# Fitting an antibody to BamE

The antibody covers a surface built from several strands, their neighbouring loops and a few helical residues on outer membrane protein assembly factor BamE of Psychrobacter arcticus. All structures and binding outcomes here come from computed models of the interface, not from measurement.

BamE sequence: SVYKIDLPQGTPITQTQAQKLQVGMNQNQVLYILGSPAIRDTLEPNRWDYIYDYQAGTEARRKGIADVKNASQHLKVYFDNNGIVTGIQGLESLPK

Starting antibody Fv: VH: QITLKESGPTLVKPTQTLTLTCTVSGFSLTDYAVHWIRQPPGKALEWLGVITGFDYKRYNAAFMSRLTITKDNSKNQVVLTMNNMDPVDTATYYCARSGPRTLYLEYWGQGTLVTVSS VL: DIQMTQSPSSLSASVGDRVTITCKASQDILHFLAWYQQKPGKAPKLLIYDADTRATGVPDRFSGSGYGTDFTFTISSLQPEDIATYFCQQYFEPPLTFGQGTKLEIK

Here is the predicted structure of the unmutated complex.
């Protein structure tokens, strides 16, 4: 189960911060730039999620981050099987 | 405008080293990744490798032992070096650019045909 | 390495027809799939990225869909200038790999 009460409560990541991310970075470089992700879903081992200003329903809390459909700010960082960034999505949802 | 152009020899003898240069314009090599891809005549595209704006490199394991990608940011050049060429390496070689946060290839050079024969 | 298998390998259709090409990945690649058009003697041109998003300047008749392992590329109404070979490409995990291509011809 991925349901945990670790949803983010801090200052959201900005577009300026996320724009520093590049394909080819390793997990430690992502942690240095963005800090720890709010949730590491064990059913999504190749993706870290940074979710802010969310309006998670009961379903999302029971089923984990994959069902957080109401989050207004959601950055996804994708890694290959060697822990290297291969894609970033949701940068435009973040505050400038 | 964003352009990439491959240059170098069009004929190489077996066992020789191929050196191709991709000259780019309209963007900085410190901000974008450049890839090398080849296409043997009538066959599928084969990805060779990438060098990113912060000099991270990744090579296709099938070519890793004989492949080097380097760049000179001030000259706007990305260089492919491939050792020990063989007739099966005959192909059109392309350089292409991806954005900083993705690996799809939006801008391609025109390609250069390299023939490997005695 | 992730293998990309396209279907069909060649296709003949009339102007105005709806054309569908499929691409299957050997493992889950999420949405990390692009479609390219390549005309004889030319470099590939990006048409679709992230499975369903048209690249800038690409006509509306080109579309893509899919997630995971099964992806579809559609030309809603074939035009004469669409004669080309079409390739899918995964970029979830290096090495980046391409489908073998679908050669599209006009009847």
């Amino acid at each position: 189960s991925v349901y945990k009460i670790d949803l983010p409560q801090g200052t959201p990541i900005t577009q300026t911060q996320a724009q520093k991310l590049q394909v080819g970075m390793n997990q430690n470089q992502v942690l240095y730039i963005l800090g720890s992700p709010a949730i590491r879903d064990t059913l999504e081992p190749n993706r870290w999620d940074y979710i802010y200003d969310y309006q998670a329903g009961t379903e999302a809390r029971r089923k984990g981050i994959a069902d957080v459909k109401n989050a207004s700010q959601h950055l996804k960082v994708y890694f290959d099987n060697n822990g290297i960034v291969t894609g970033i999505q949701g940068l435009e949802s973040l505050p400038k | 405008q964003i352009t990439l152009k491959e240059s170098g020899p069009t004929l190489v003898k077996p066992t020789q080293t191929l050196t191709l240069t991709c000259t780019v314009s309209g963007f900085s090599l410190t901000d974008y990744a450049v890839h090398w891809i080849r296409q043997p005549p009538g066959k599928a595209l084969e990805w060779l490798g990438v060098i990113t704006g912060f000099d991270y490199k990744r090579y296709n394991a099938a070519f890793m032992s004989r492949l080097t990608i380097t760049k000179d940011n001030s000259k706007n050049q990305v260089v492919l070096t491939m050792n020990n060429m063989d007739p099966v390496d005959t192909a059109t070689y392309y350089c292409a650019r991806s954005g900083p946060r993705t690996l799809y290839l939006e801008y391609w050079g025109q390609g250069t045909l390299v023939t490997v024969s005695s | 390495d992730i293998q990309m298998t396209q279907s069909p390998s060649s296709l003949s259709a009339s102007v105005g027809d709806r054309v569908t090409i499929t691409c299957k990945a050997s493992q889950d690649i999420l949405h990390f799939l692009a479609w390219y058009q390549q005309k004889p003697g030319k470099a590939p041109k990006l048409l679709i990225y992230d499975a369903d998003t048209r690249a800038t300047g690409v006509p509306d008749r080109f579309s893509g869909s899919g997630y995971g392992t099964d992806f579809t590329f559609t030309i809603s109404s074939l035009q004469p200038e669409d004669i080309a070979t079409y390739f899918c490409q995964q970029y979830f995990e290096p090495p980046l790999t391409f489908g073998q291509g679908t050669k599209l011809e006009i009847k």

Numbering is sequential along each chain. Antibody residues are marked heavy-chain or light-chain, and unmarked residues belong to BamE. Each candidate is compared with the working design, the best so far, which is initially the starting Fv.

## 1. Heavy-chain R101L, light-chain F92M and E93S

Heavy-chain R101 hydrogen-bonds to the Q19 and I88 backbones and rests against I88 and L91. Light-chain F92 meets N46 and T86, and light-chain E93 meets D80 and N81. Does mutating all three outperform the working design in predicted binding?

No, it underperforms. The leucine touches L21 and I88 but loses both hydrogen bonds, the methionine keeps only a backbone bond to T86, and the serine just grazes D80. Lost polar contacts probably matter, though no single mutation can be blamed.

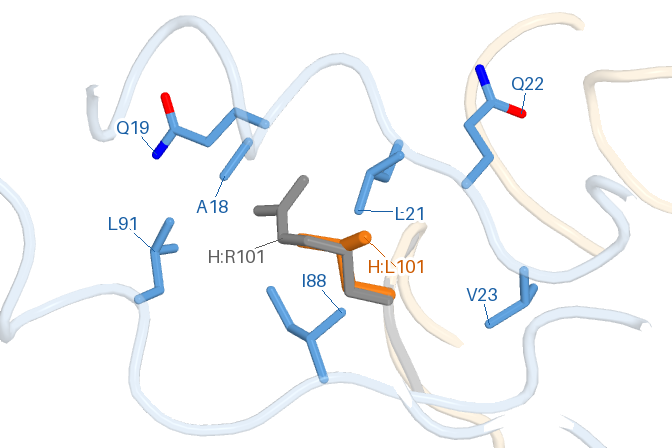
Heavy-chain R101L is shown with the old side chain gray, the new one orange, and BamE residues including Q19, L21 and I88 blue. Only one of the repeated predictions is pictured each time, with dashes for its possible hydrogen bonds; the text counts only contacts that most of the models share.

## 2. Heavy-chain R101I, light-chain F32W and F92N

Heavy-chain R101 bridges Q19 and I88, light-chain F32 lies against Y78 and G87, and light-chain F92 contacts N46 and T86. Where does this candidate land relative to the working design?

Far below it in predicted binding. The antibody cannot be placed reliably on BamE, so there are no new contacts to explain the drop.

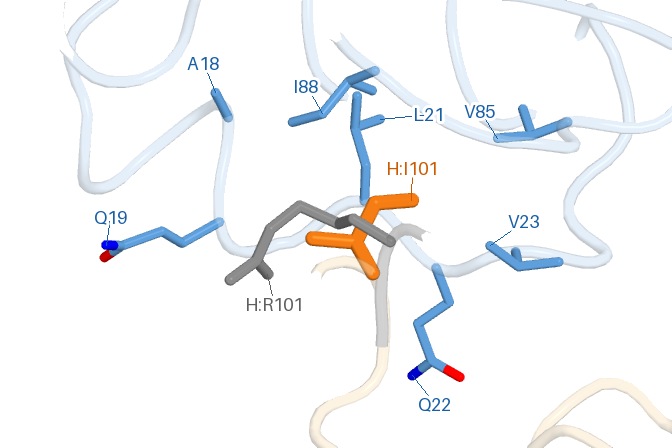
Heavy-chain R101I appears with Q19, L21 and I88.

## 3. Heavy-chain P100R, light-chain L30D and H31N

Heavy-chain P100 pairs backbones with V23. Light-chain L30 and H31 both touch Y78, and the histidine also bonds to Q89. Should I expect these mutations to boost binding?

Yes, a boost is predicted, and all three enter the working design. The arginine keeps the V23 bond and reaches Q22, while the aspartate hydrogen-bonds to Y78 and the asparagine to Q89. Heavy-chain Y56 gains bonds to D80 and N82. Extra hydrogen bonds plausibly suit this polar surface, but the credit cannot be divided.

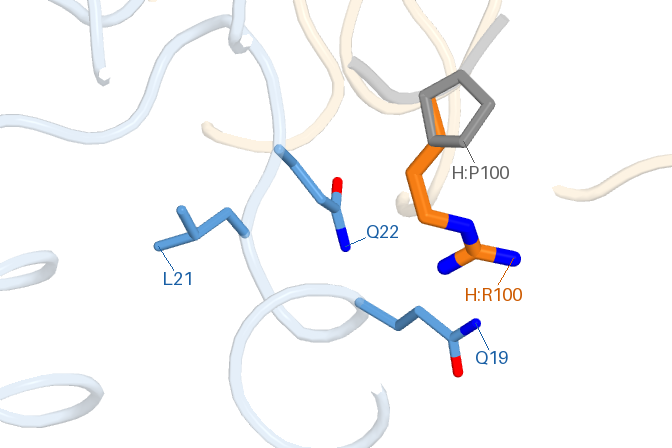
Heavy-chain P100R is drawn with Q19, L21 and Q22.

## 4. Heavy-chain T102N

Heavy-chain T102, in CDR-H3, only brushes V23 and T86. Would asparagine be likely to compromise the antibody's hold?

Unlikely; the modelled hold tightens slightly, and the mutation is kept. The asparagine hydrogen-bonds to the I88 backbone, perhaps because its amide reaches farther than threonine's hydroxyl.

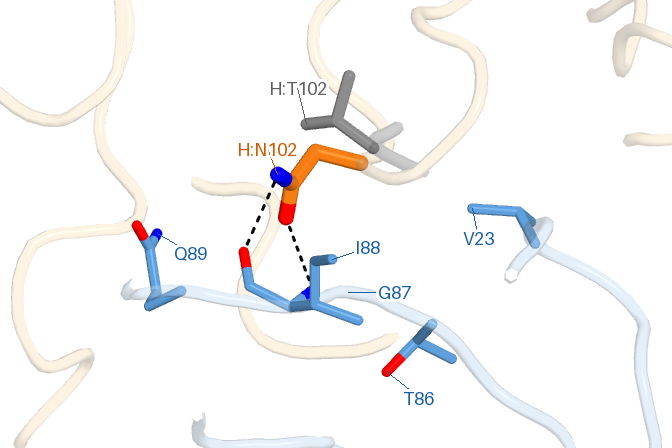
Heavy-chain T102N is shown with V23, T86 and I88.

## 5. Heavy-chain F54L

Heavy-chain F54, in CDR-H2, lies across Q22, G24, M25 and Q29. Does the leucine candidate bind more tightly than the working design?

No, predicted binding is essentially unchanged, so phenylalanine stays. Leucine still covers Q22 and M25, suggesting that this loop needs no aromatic ring against it.

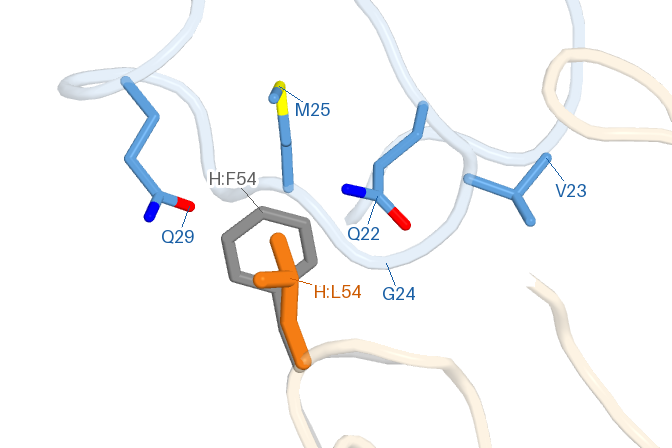
Heavy-chain F54L appears with Q22, G24, M25 and Q29.

## 6. Heavy-chain R58K and R101T, light-chain D30E

Heavy-chain R58 forms a salt bridge with D80, heavy-chain R101 spans Q19, L21, I88 and L91, and light-chain D30 bonds to Y78. Are these mutations expected to enhance or reduce affinity?

They are expected to do neither, and none is kept. The lysine scarcely reaches D80, the threonine holds only I88, and the glutamate retains Y78. Heavy-chain R100, however, gains bonds to the Q19, K20 and L21 backbones, which may offset the losses.

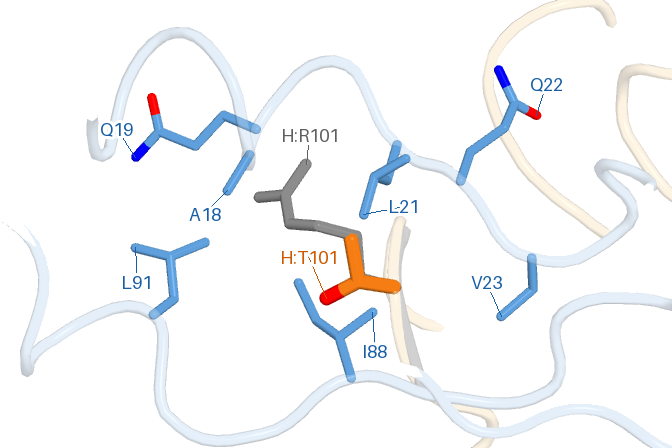
Heavy-chain R101T is drawn with Q19, L21, I88 and L91.

## 7. Heavy-chain R101Y

Heavy-chain R101, in CDR-H3, bonds to the Q19 and I88 backbones and nestles among Q19, L21, I88 and L91. Does tyrosine outperform it?

No, they are predicted to perform alike, and arginine stays. Tyrosine reproduces these contacts, probably because it too combines a long packing surface with a hydrogen-bonding tip.

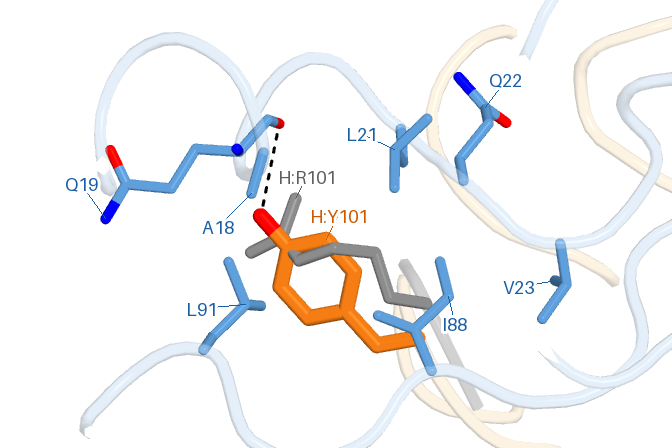
Heavy-chain R101Y is shown with Q19, L21, I88 and L91.

## 8. Heavy-chain N102L

Heavy-chain N102 hydrogen-bonds to the I88 backbone. Where does the leucine candidate land relative to the working design?

On par in predicted binding, so it is set aside. Leucine gives up the bond but leans on G87 and Q89, so packing may be another way to engage this strand.

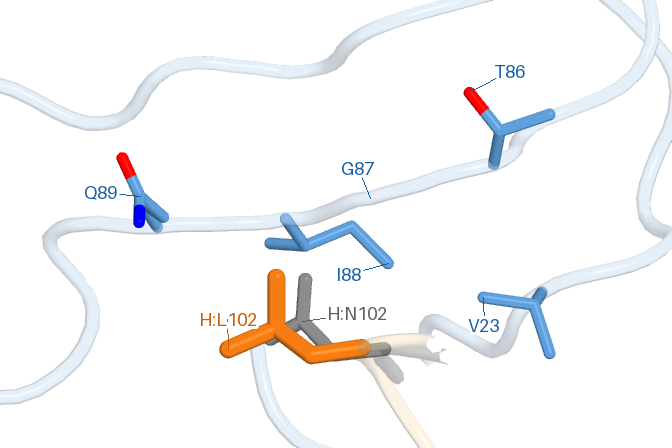
Heavy-chain N102L appears with G87, I88 and Q89.

## 9. Heavy-chain R100K and R101I, light-chain D30E

Heavy-chain R100 pairs backbones with V23, heavy-chain R101 spans Q19, L21, I88 and L91, and light-chain D30 bonds to Y78. Should I expect this combination to boost binding?

No, expect a decline; the working design stands. The bonds to V23, I88 and Y78 survive, but isoleucine loses Q19 and L91. Unlike in candidate 6, heavy-chain position 100 does not take over the Q19 bond. That may explain the difference, although the mutations are not tested separately.

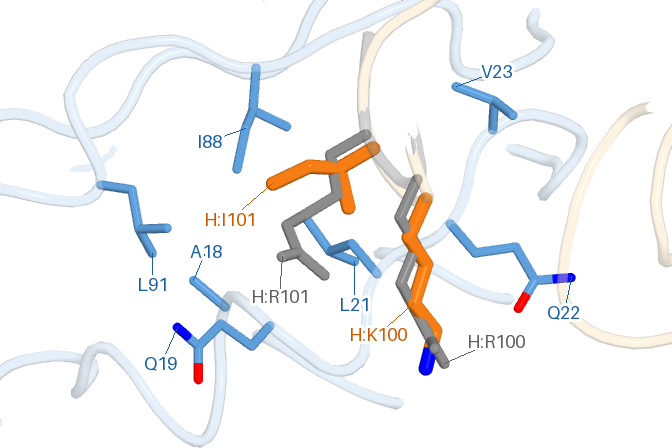
Heavy-chain R101I and R100K are drawn with Q19, Q22, V23 and I88.

## 10. Light-chain F32M

Light-chain F32, in CDR-L1, now rests on Y78 and Q89. Would methionine be likely to compromise the hold on BamE?

Unlikely; the predicted hold is slightly tighter, and methionine joins the working design. It touches the same residues, while heavy-chain N102 gains a bond to Q89, light-chain Y67 bonds to K76, and light-chain P94 meets T86. Its flexibility may let the surrounding residues settle against the strands.

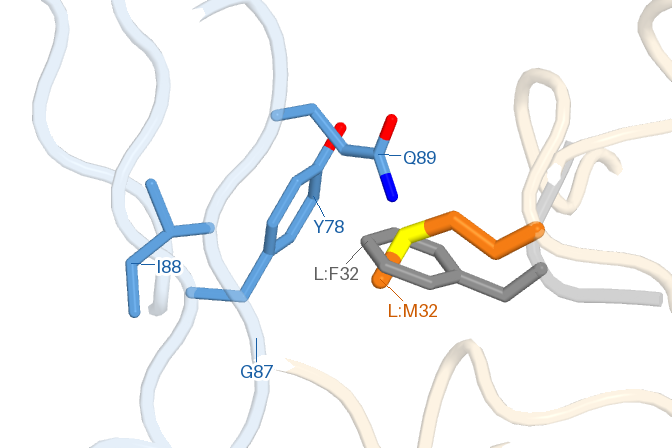
Light-chain F32M is shown with Y78, G87 and Q89.

## 11. Light-chain P94L

Light-chain P94, in CDR-L3, sits against T86. Does the antibody bind more tightly with leucine here?

No, computed binding is essentially unchanged, and proline stays. Leucine hardly contacts T86, and heavy-chain R58 loses its links to D80 and N81. As in candidate 6, the D80 salt bridge seems dispensable.

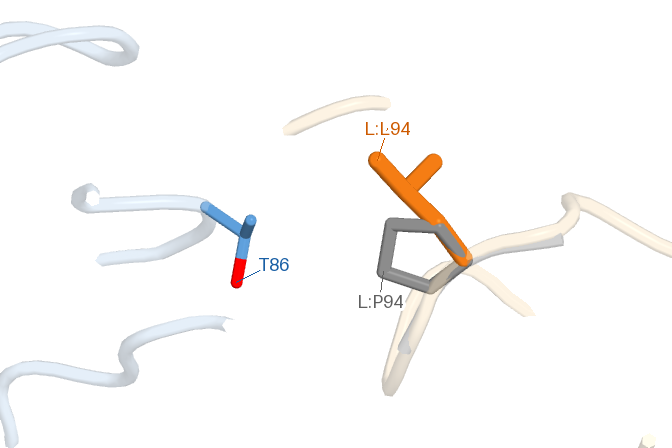
Light-chain P94L appears with T86.

## 12. Heavy-chain T30H

Heavy-chain T30, in CDR-H1, bonds to Q22 through its own backbone. Is histidine expected to enhance or reduce affinity?

Neither effect is expected, so threonine stays. The bond persists, presumably because it does not depend on the side chain.

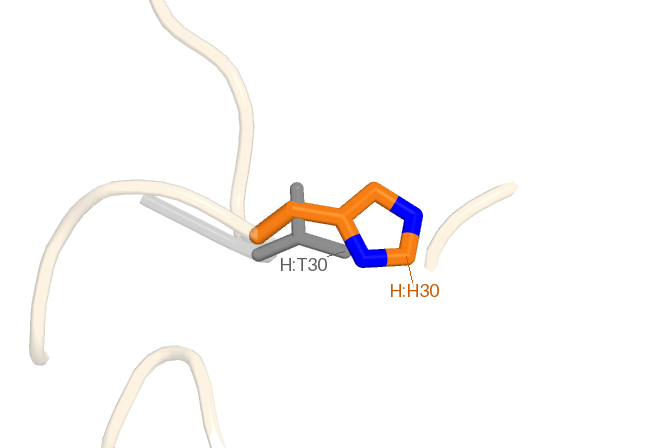
Heavy-chain T30H is shown with no BamE residue close enough to draw.

## 13. Heavy-chain D31Q

Heavy-chain D31 also reaches Q22 through its backbone. Does the glutamine candidate outperform the working design?

No, their predicted binding is alike, and aspartate stays. Glutamine keeps the backbone bond, which suggests the side chain matters little. Some polar contacts elsewhere disappear at no apparent cost.

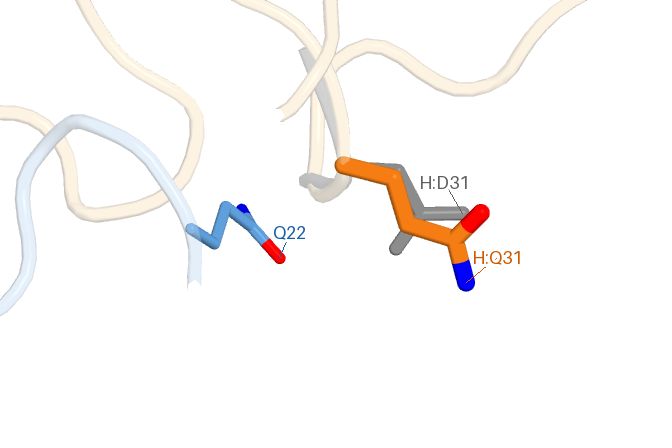
Heavy-chain D31Q is drawn with Q22.

## 14. Heavy-chain R101Y, light-chain D30E and N31D

Heavy-chain R101 spans Q19, L21, I88 and L91. Light-chain D30 forms a salt bridge with K76 and bonds to Y78, and light-chain N31 bonds to Q89. Where does this candidate land?

Level with the working design in modelled binding, so nothing is carried forward. The tyrosine and the new aspartate preserve their predecessors' contacts, while the glutamate keeps Y78 and trades K76 for R47. Similar chemistry probably accounts for the similar result.

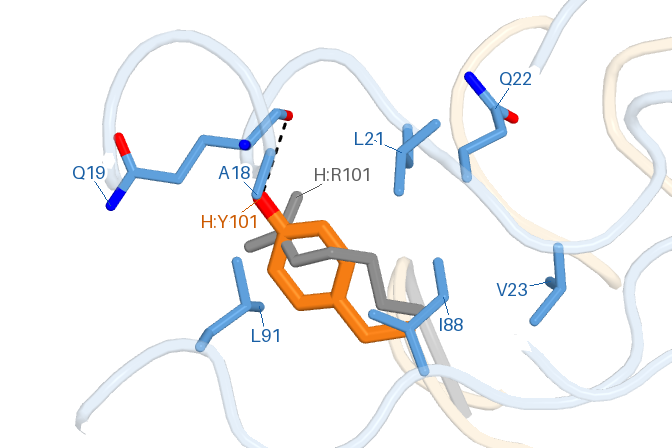
Heavy-chain R101Y appears with Q19, L21, I88 and L91.

## 15. Heavy-chain G99S

Heavy-chain G99, in CDR-H3, makes no lasting contact with BamE. Should I expect serine to boost binding?

Yes, a boost is predicted, and serine is kept. It makes no consistent contact either. Heavy-chain R101 gains a bond to the L21 backbone, but that also appears in neutral candidates, so contacts do not explain the gain. Serine may steady the loop by removing glycine's flexibility.

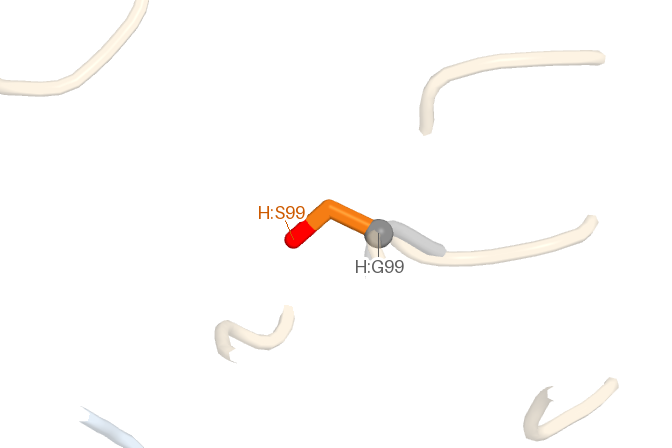
Heavy-chain G99S is shown with no BamE residue near enough to draw.

## What does BamE want from a binder?

Candidate 15 is the best overall, with a confidently modelled interface and far better predicted binding than the start. It carries heavy-chain G99S, P100R and T102N, and light-chain L30D, H31N and F32M.

Final Fv: VH: QITLKESGPTLVKPTQTLTLTCTVSGFSLTDYAVHWIRQPPGKALEWLGVITGFDYKRYNAAFMSRLTITKDNSKNQVVLTMNNMDPVDTATYYCARSSRRNLYLEYWGQGTLVTVSS VL: DIQMTQSPSSLSASVGDRVTITCKASQDIDNMLAWYQQKPGKAPKLLIYDADTRATGVPDRFSGSGYGTDFTFTISSLQPEDIATYFCQQYFEPPLTFGQGTKLEIK

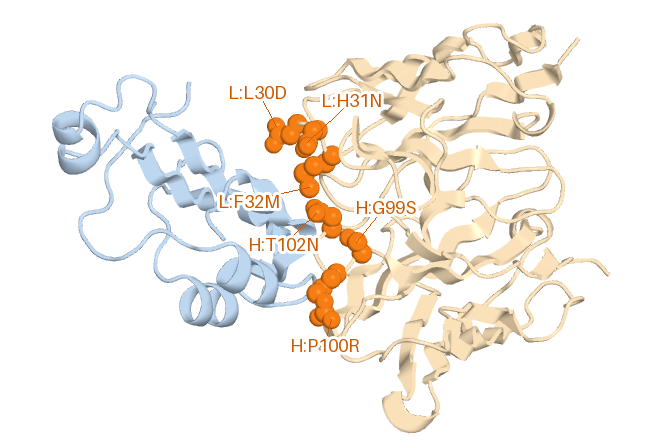
The whole complex shows BamE in pale blue and the antibody in pale orange, with side chains that differ from the start as orange spheres.

The predictions favor a CDR-H3 that hydrogen-bonds to BamE's backbone at Q19, V23 and I88. In the heavy chain, that means serine over glycine at 99, arginine at 100 (changed only in combinations), and a long, polar-tipped arginine or tyrosine at 101. Asparagine or leucine serves at heavy-chain 102, while heavy-chain L103, never mutated, covers V23 and T86.

Around this centre, they favor a hydrophobic side chain at heavy-chain 54 against Q22 and M25, with heavy-chain Y56, also never mutated, bonding to D80 and N82. Facing Y78 and Q89, the better designs have an acidic residue at light-chain 30, a small polar one at 31 and, by a slight margin, methionine at 32.

The main thing to avoid appears to be an aliphatic residue at heavy-chain 101 with nothing to replace its Q19 bond. Every candidate predicted to bind worse has leucine or isoleucine there, though always alongside other mutations.